# Shaping a minibinder for a Vibrio DUF4265 protein

How does a small helical protein grip a surface where oily side chains lie among carboxylates? Covering the oily groups releases ordered water, but burying a charge is costly unless it finds a partner. This site on a DUF4265 domain-containing protein from Vibrio poses that problem to a 91-residue minibinder.

Target: MQVDLNDLELAMEFVSVGLSFGAEAYFNTKSGKIHYIGDGVEEVVPDDIEDSEHYLCIPNKRDLGLGRTTVLEFVSQELPSEYELISDYFSRKGAFSKFKHHIEKIGVIEQWYQFESLATRQALKDWCDENLIQYAD

Starting binder: GRRSELSRFRRIIRESGSDTDKFYQYIIAFFEYADDNENPKRAERLIELALKLVEMFLKKVEERGGGDGDLIEILRILARILEERLEEFRR

Co-folded model of the target and the binder:
């Protein structure tokens, strides 16, 4: 039983974006299949979806600790002189937009995308390891 | 533009029922998330997922037949918009 990390990341994004609409996704530990759940999603919900021995709920970004912490880790490593400024963004609404605008202006947006992608992929690998799921990149 | 067209679709979609309305809200949320402050690689994957979801829903609506011509046309247009967006990421 093995999961493609690209498929797992897509499911994580689905549940993260669709959380307010009741979006969920489950990994079947026996089949290796991912099941998408939500209004308008046309997959048949398996009768045994709540059986924790066969199904694992796919985490959203908050469950994986991806967000403000990931931004501050990036800043501490790549923009240490900006840490206090950028940390202050997160005391108010719109922090991610301010952060993204700032790093676009100073020319490091590509470094952020790469950092964020690696952090996300590593968090999903850690989740798989914790749940004894084999995976492929 | 694209927002104005989606607003017109919203009105027609809402008249098609609650489940259809919720589905449309998913697609709009994914599209807006992909366009706003999102990693380009992640945005591409989200648009691909949205397209898959639209195609699945369109197939189901087409299979039930009758009375849904406006909805089917709107879903086909939405799929085309998503396909065009996806091609932009892949150039």
């Amino acid at each position: 039983m093995q999961v493609d990390l690209n498929d797992l990341e897509l499911a994580m994004e689905f549940v993260s974006v669709g959380l307010s609409f009741g979006a969920e996704a489950y990994f079947n530990t026996k089949s290796g299949k991912i099941h998408y759940i939500g209004d308008g999603v046309e997959e048949v919900v398996p009768d045994d979806i709540e059986d924790s021995e066969h199904y694992l709920c796919i985490p959203n970004k908050r469950d994986l600790g991806l967000g403000r912490t990931t931004v501050l880790e990036f800043v501490s490593q790549e923009l240490p002189s900006e840490y206090e400024l950028i940390s202050d963004y997160f005391s108010r609404k719109g922090a991610f937009s301010k952060f993204k605008h700032h790093i676009e202006k100073i020319g490091v947006i590509e470094q952020w995308y790469q950092f964020e992608s690696l952090a996300t992929r590593q968090a999903l690998k850690d989740w798989c390891d914790e749940n004894l799921i084999q995976y492929a990149d | 533009g694209r927002r104005s067209e989606l607003s017109r679709f919203r009105r027609i979609i809402r008249e098609s029922g609650s489940d259809t309305d919720k589905f449309y809200q998913y697609i709009i949320a994914f599209f807006e998330y992909a366009d706003d402050n999102e990693n380009p690689k992640r945005a591409e994957r989200l648009i691909e997922l949205a397209l898959k979801l639209v195609e699945m829903f369109l197939k189901k609506v087409e299979e039930r037949g009758g009375g849904d011509g406006d909805l089917i046309e709107i879903l086909r247009i939405l799929a085309r918009i998503l396909e065009e967006r996806l091609e932009e990421f892949r150039r």

Every structure and binding effect here is calculated, and none is measured. Each mutant is compared with the parent, the best design so far. Residues belong to the binder unless called the target's.

## F23L + K60N

Phe23 rests on target Gly40, and Lys60 on target Glu42. What do smaller side chains do here?

Result: Predicted affinity is much higher, and this mutant becomes the parent. Leu23 only grazes the glycine, while Asn60 hydrogen-bonds to the backbone of target Glu42. That bond may help, though neither replacement is tested alone.

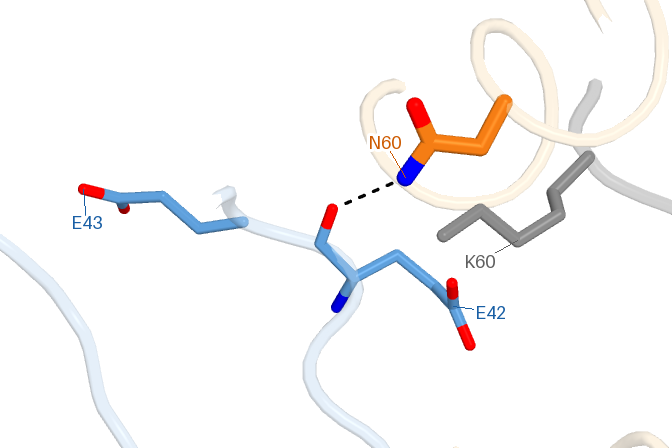
K60N beside target Glu42 and Glu43, with the old side chain gray, the new orange and target residues blue. Dashes in these pictures mark polar contacts in a single prediction; the text counts only contacts that most of the models share.

## F30S + E38D + L53Q

Phe30 covers target Val17, Leu53 meets target Phe14, and Glu38 forms a salt bridge with target Lys100. How do two polar groups and a shorter acid fare?

Result: The modelled interface deteriorates sharply. The pose shifts, and all three contacts disappear. Lost hydrophobic cover and the acid's shorter reach are both plausible causes.

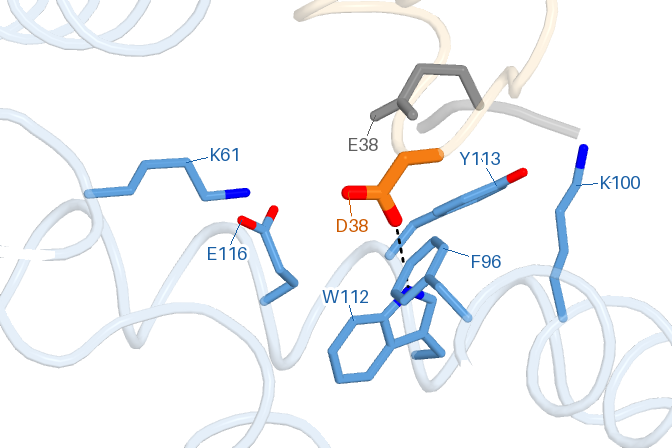
E38D with target Lys100, Tyr113 and Glu116.

## Y26S + F30V + F57L

Tyr26 spreads across target Phe14, Phe21 and Val41; Phe30 touches target Val17, and Phe57 target Glu42. What happens without these three rings?

Result: The score is essentially unchanged, so the parent stays. Ser26 hydrogen-bonds to target Ser20, Val30 retains target Val17, and Leu23 gains target Phe21 and Val41, perhaps compensating for the missing bulk.

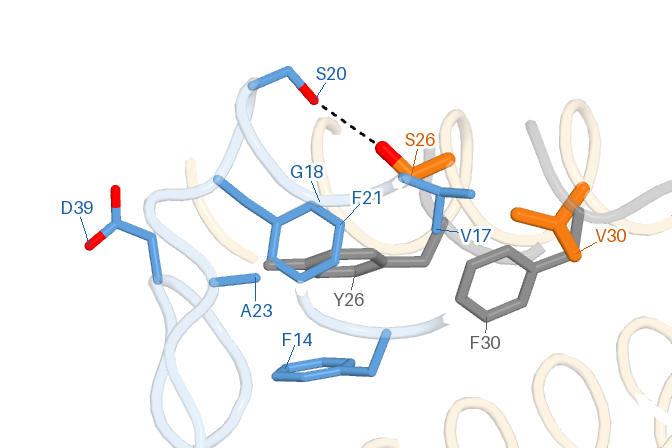
Y26S and F30V near target Val17, Ser20 and Phe21.

## E38R + R42F + E48R + L49M

Glu38 pairs with target Lys100, and Arg42 with target Glu13. Glu48 touches target Leu10, as does Leu49, which also meets target Glu13, Phe14 and Tyr36. What follows from redrawing these charges and adding methionine?

Result: The mutant is far inferior by the score, with no reliable binding pose. Removing the binder's half of both salt bridges is a likely contributor.

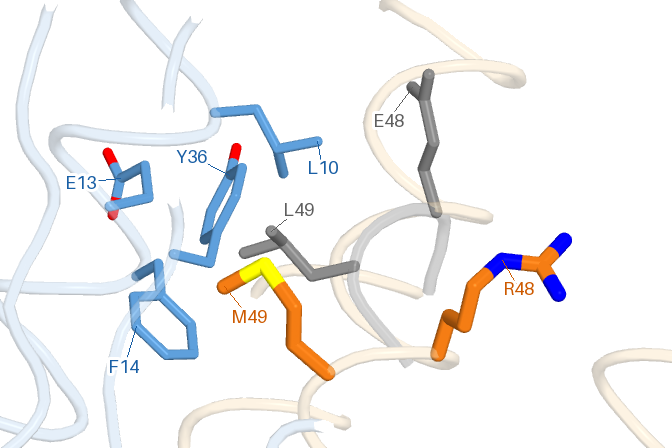
L49M and E48R near target Leu10, Glu13, Phe14 and Tyr36.

## Q25R + Y33L + K41H + R64K

Gln25 lies against target Phe21, and Tyr33 against target Val17. Lys41 brushes target Ser117, while Arg64 has no lasting partner. Do these peripheral replacements matter?

Result: The modelled interface improves, giving a new parent. Arg25 and Leu33 keep the old contacts, and Lys64 stays free. His41 hydrogen-bonds to target Gln114, and Lys22 regains a salt bridge to target Asp39 lost in the first mutant. Either gain could contribute.

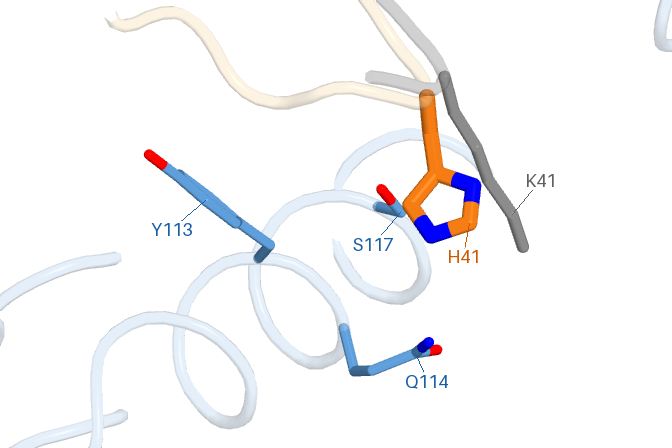
K41H with target Tyr113, Gln114 and Ser117.

## E38P + I77E

Glu38 pairs with target Lys100 but also sits near target Glu116, a like charge. Ile77 makes no steady target contact. What comes of moving the acid from one position to the other?

Result: Predicted affinity is much lower. Pro38 leans on target Tyr113 but cannot form the salt bridge. Glu77 finds no target partner and might disturb the binder's own fold.

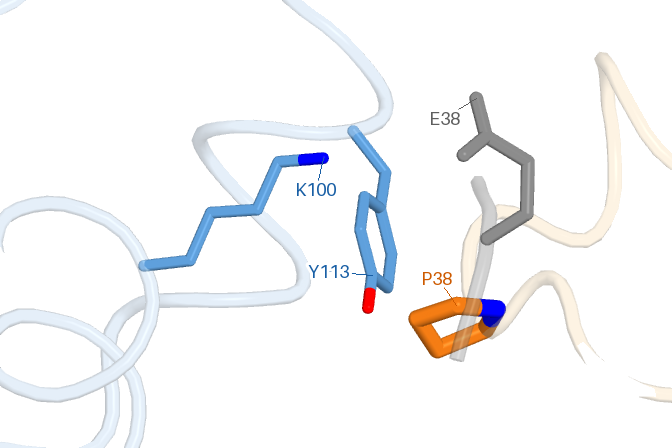
E38P with target Lys100 and Tyr113.

## Y26F + F30V + E38Q + L49S

Tyr26 and Leu49 flank target Phe14, Phe30 covers target Val17, and Glu38 engages target Lys100. How does the site respond to a trimmed set with a neutral amide?

Result: By the score this mutant is greatly inferior, and its placement is uncertain. Val30 appeared earlier in a tolerated combination, so suspicion falls more on the lost charge and on shrinking Leu49.

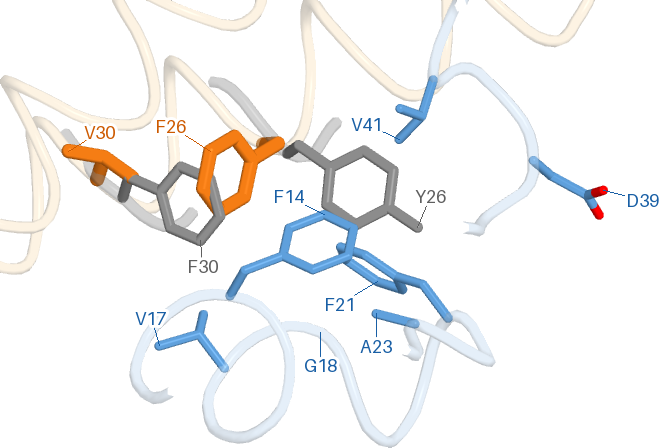
Y26F and F30V, overlaid on the parent's pose, near target Phe14, Val17 and Phe21.

## Y26L + A29L + R45V

Tyr26 contacts target Phe14, Phe21 and Val41. Ala29 skims target Val17 and Phe21, and Arg45 lies along target Glu9 and Leu10. How do three branched hydrocarbons fit?

Result: The modelled interface deteriorates greatly. The binder docks differently, with Leu26 and Leu29 on target Leu10 and Val45 on target Val41. Extra bulk at position 29 may crowd the original arrangement.

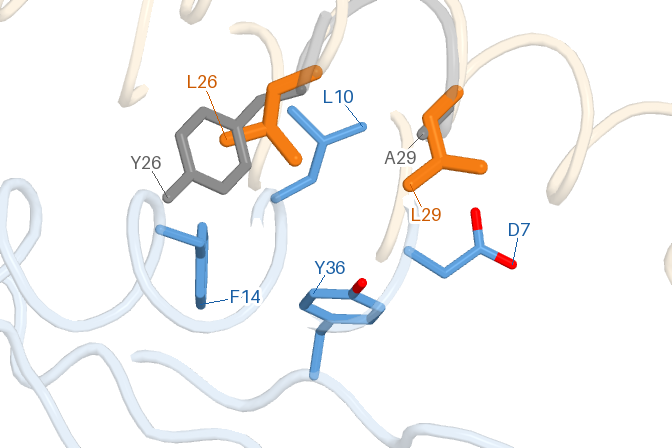
Y26L and A29L near target Leu10 and Phe14, with the old binder overlaid on the new pose.

## R25F + L53F

Arg25 touches target Phe21, and Leu53 target Phe14. What does setting ring against ring achieve?

Result: Predicted affinity is lower. Phe25 keeps its partner, and Phe53 extends to target Tyr36 and Val41, while Glu48 leaves target Leu10. The contacts do not clearly explain the decline.

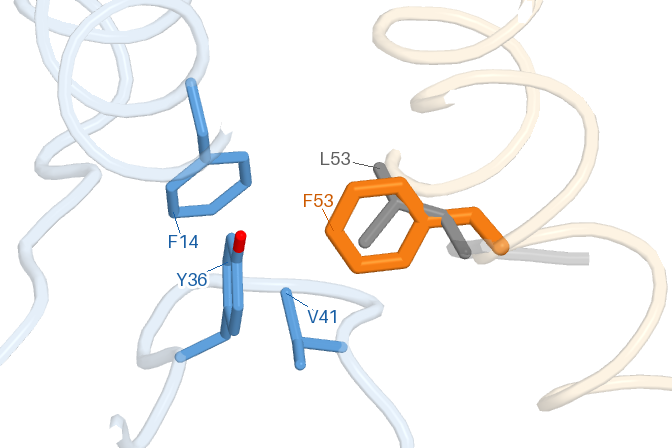
L53F with target Phe14, Tyr36 and Val41.

## L23F + Y26H + F30L + L53T

Leu23 grazes target Gly40, Tyr26 and Leu53 share target Phe14, and Phe30 meets target Val17. What does reshaping this cluster do?

Result: The mutant proves far inferior by the score, and no dependable complex emerges. Histidine and threonine may cover the oily patch poorly, but four simultaneous replacements obscure the cause.

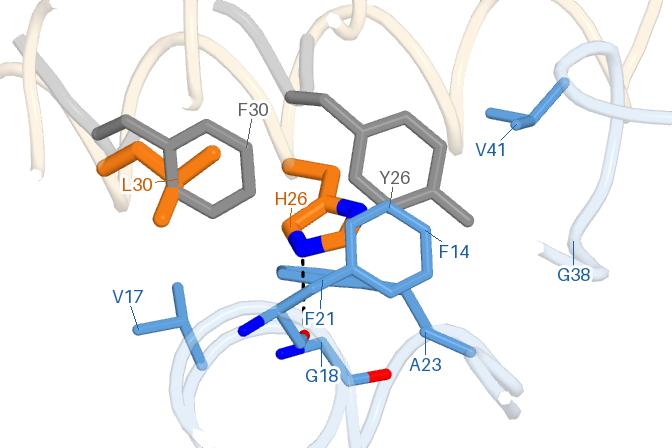
Y26H and F30L near target Phe14, Val17 and Phe21.

## L23D + N37A

Both residues make only glancing contacts, Leu23 with target Gly40 and Asn37 with target Lys100 and Tyr113. How much rides on them?

Result: Predicted affinity falls steeply. Asp23 still skims the glycine, Ala37 loses touch, and Lys22 lets go of target Asp39. The new carboxylate may be repelled by that acidic target loop.

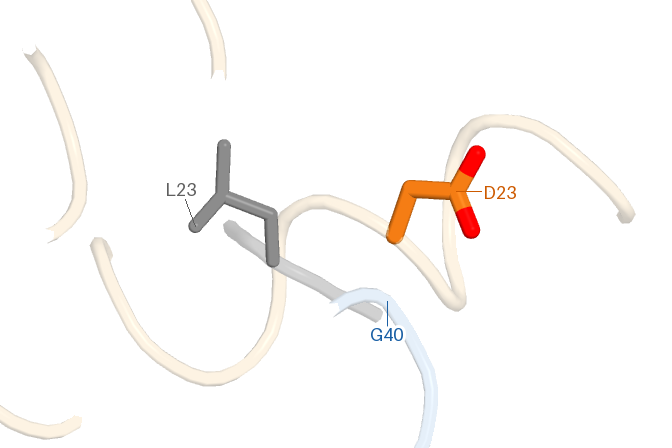
L23D beside target Gly40.

## R45V + E48Q + F57Y

Arg45 contacts target Glu9 and Leu10, Glu48 also meets that leucine, and Phe57 lies on target Glu42. What is the effect of removing two charges and adding a hydroxyl?

Result: This mutant is superior by the score and becomes the parent. Val45 nestles against target Glu9, Leu10 and Glu13, Gln48 mostly withdraws, and Tyr57 keeps its partner. Valine may suit the hydrocarbon parts of those target side chains, suggesting that the earlier R45V mutant suffered from its accompanying replacements.

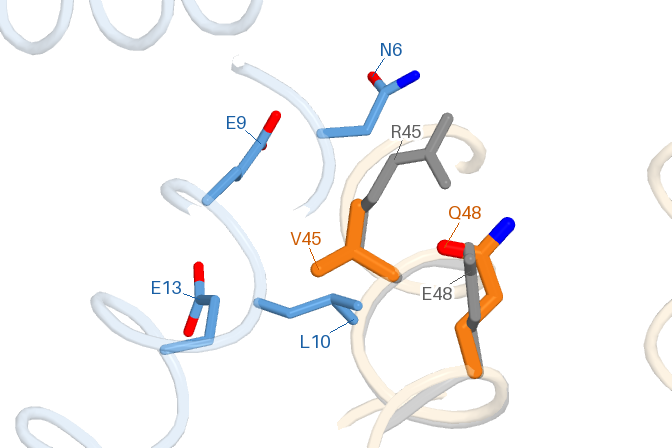
R45V and E48Q near target Glu9, Leu10 and Glu13.

## L23F + Y26L + M56I

Leu23 brushes target Gly40, and Met56 touches target Glu43. Tyr26 spans target Phe14, Phe21, Ala23 and Val41. What if the aromatic bulk moves from position 26 to 23?

Result: The modelled interface deteriorates. Phe23 settles on the glycine and Ile56 keeps the glutamate, but Leu26 reaches only the two target phenylalanines. Reduced coverage may matter, although the serine mutant suggests such a loss can be offset.

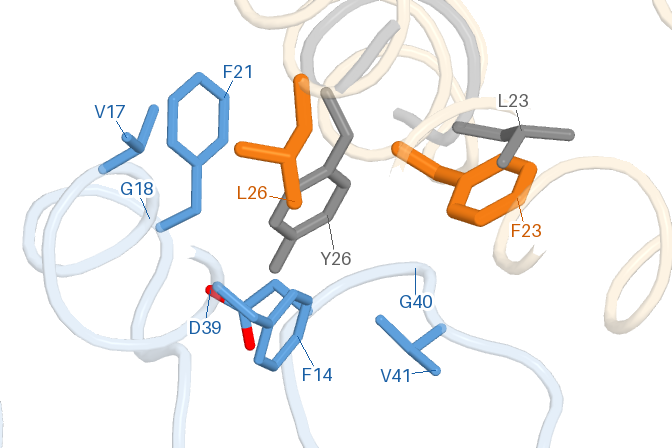
Y26L and L23F near target Phe14, Phe21, Gly40 and Val41.

## E38N + R42E + L49F

Glu38 and Arg42 bridge to target Lys100 and Glu13, while Leu49 sits among target Leu10, Glu13, Phe14 and Tyr36. How do an amide, an acid and a ring perform?

Result: Predicted affinity is far lower, and the docking is unresolved. Glu42 would face the negative charge of target Glu13, and Phe49 may be too bulky.

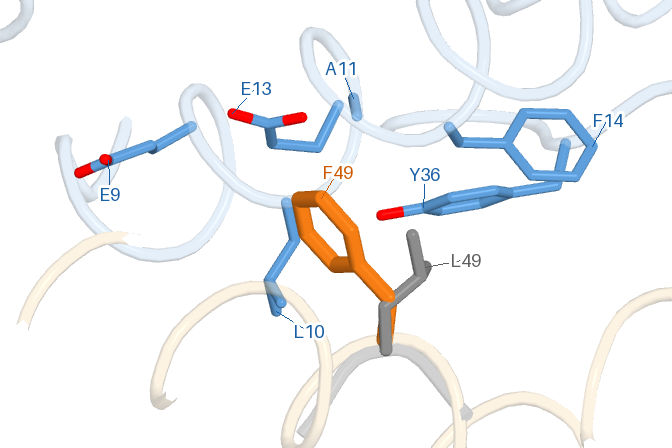
L49F, overlaid on the parent's pose, among target Leu10, Glu13, Phe14 and Tyr36.

## K22Q + F30R + N39T + L49Q

Lys22 pairs with target Asp39, and Asn39 hydrogen-bonds to target Tyr113, Glu116 and Ser117. Phe30 covers target Val17, and Leu49 the patch around target Phe14. What does an all-polar set offer?

Result: The score ranks it far inferior, with no trustworthy pose. Arginine and glutamine probably suit the oily surface badly, and threonine may not reproduce the asparagine's hydrogen bonds.

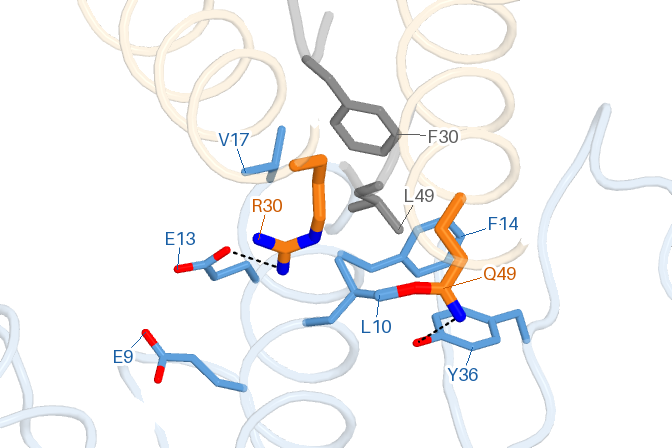
L49Q and F30R near target Leu10, Phe14, Val17 and Tyr36.

## K22E + F30Y + E38L + K52M

Lys22 and Glu38 form salt bridges to target Asp39 and Lys100. Phe30 touches target Val17, and Lys52 target Tyr36. How does this exchange of charge and hydrocarbon balance out?

Result: Predicted affinity is lower. In a shifted pose, Met52 spreads over target Leu10, Phe14 and Tyr36, but Glu22 and Tyr30 disengage and Leu38 only skims target Tyr113. The added packing apparently cannot repay those losses.

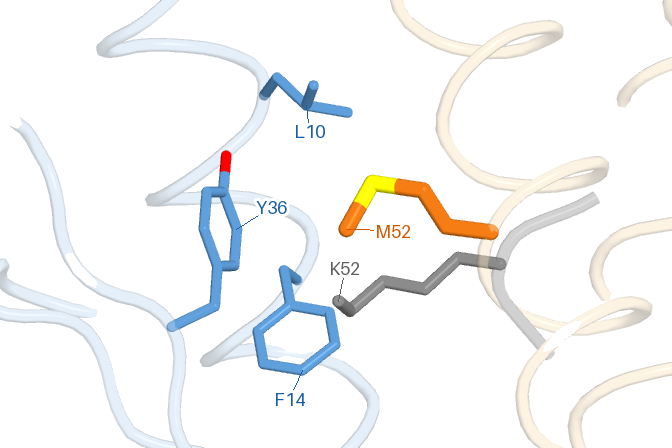
K52M with target Leu10, Phe14 and Tyr36, with the old binder overlaid on the new pose.

## What this target wants

The best design carries F23L + Q25R + Y33L + K41H + R45V + E48Q + F57Y + K60N + R64K. It is far superior to the start by the score, and its interface is predicted with confidence.

Final binder: GRRSELSRFRRIIRESGSDTDKLYRYIIAFFELADDNENPHRAEVLIQLALKLVEMYLKNVEEKGGGDGDLIEILRILARILEERLEEFRR

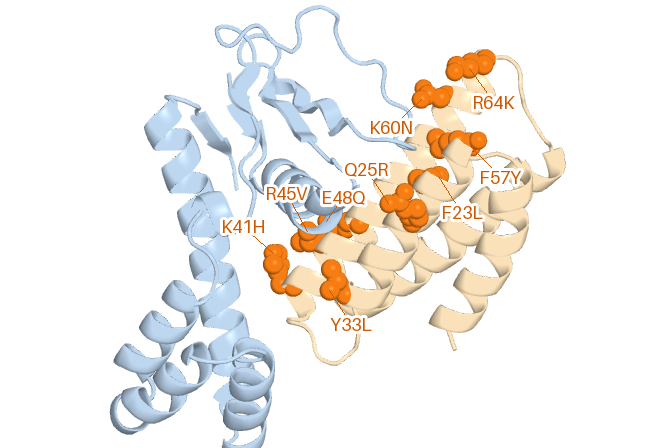
The final complex, target pale blue and binder pale orange, with side chains that differ from the start as orange spheres.

The predictions favor a hydrophobic center: Leu49 and Leu53 around target Phe14, Tyr26 between target Phe14 and Phe21, and Phe30 and Leu33 on target Val17, with Val45 nearby on target Leu10. Positions 26 and 30 can shrink in at least one combination.

Around this center they favor matched charges: Lys22 with target Asp39, Glu38 with target Lys100, and Arg42 with target Glu13. Asn39 adds hydrogen bonds around target Tyr113, while Tyr57 and Asn60 lie against target Glu42.

Every mutant replacing Glu38, Arg42, Leu49 or Leu53 is inferior by the score, though none isolates a single replacement. The predictions also argue against acids at positions 22, 23 and 42, serine or arginine at 30, and extra bulk at 29 or 53.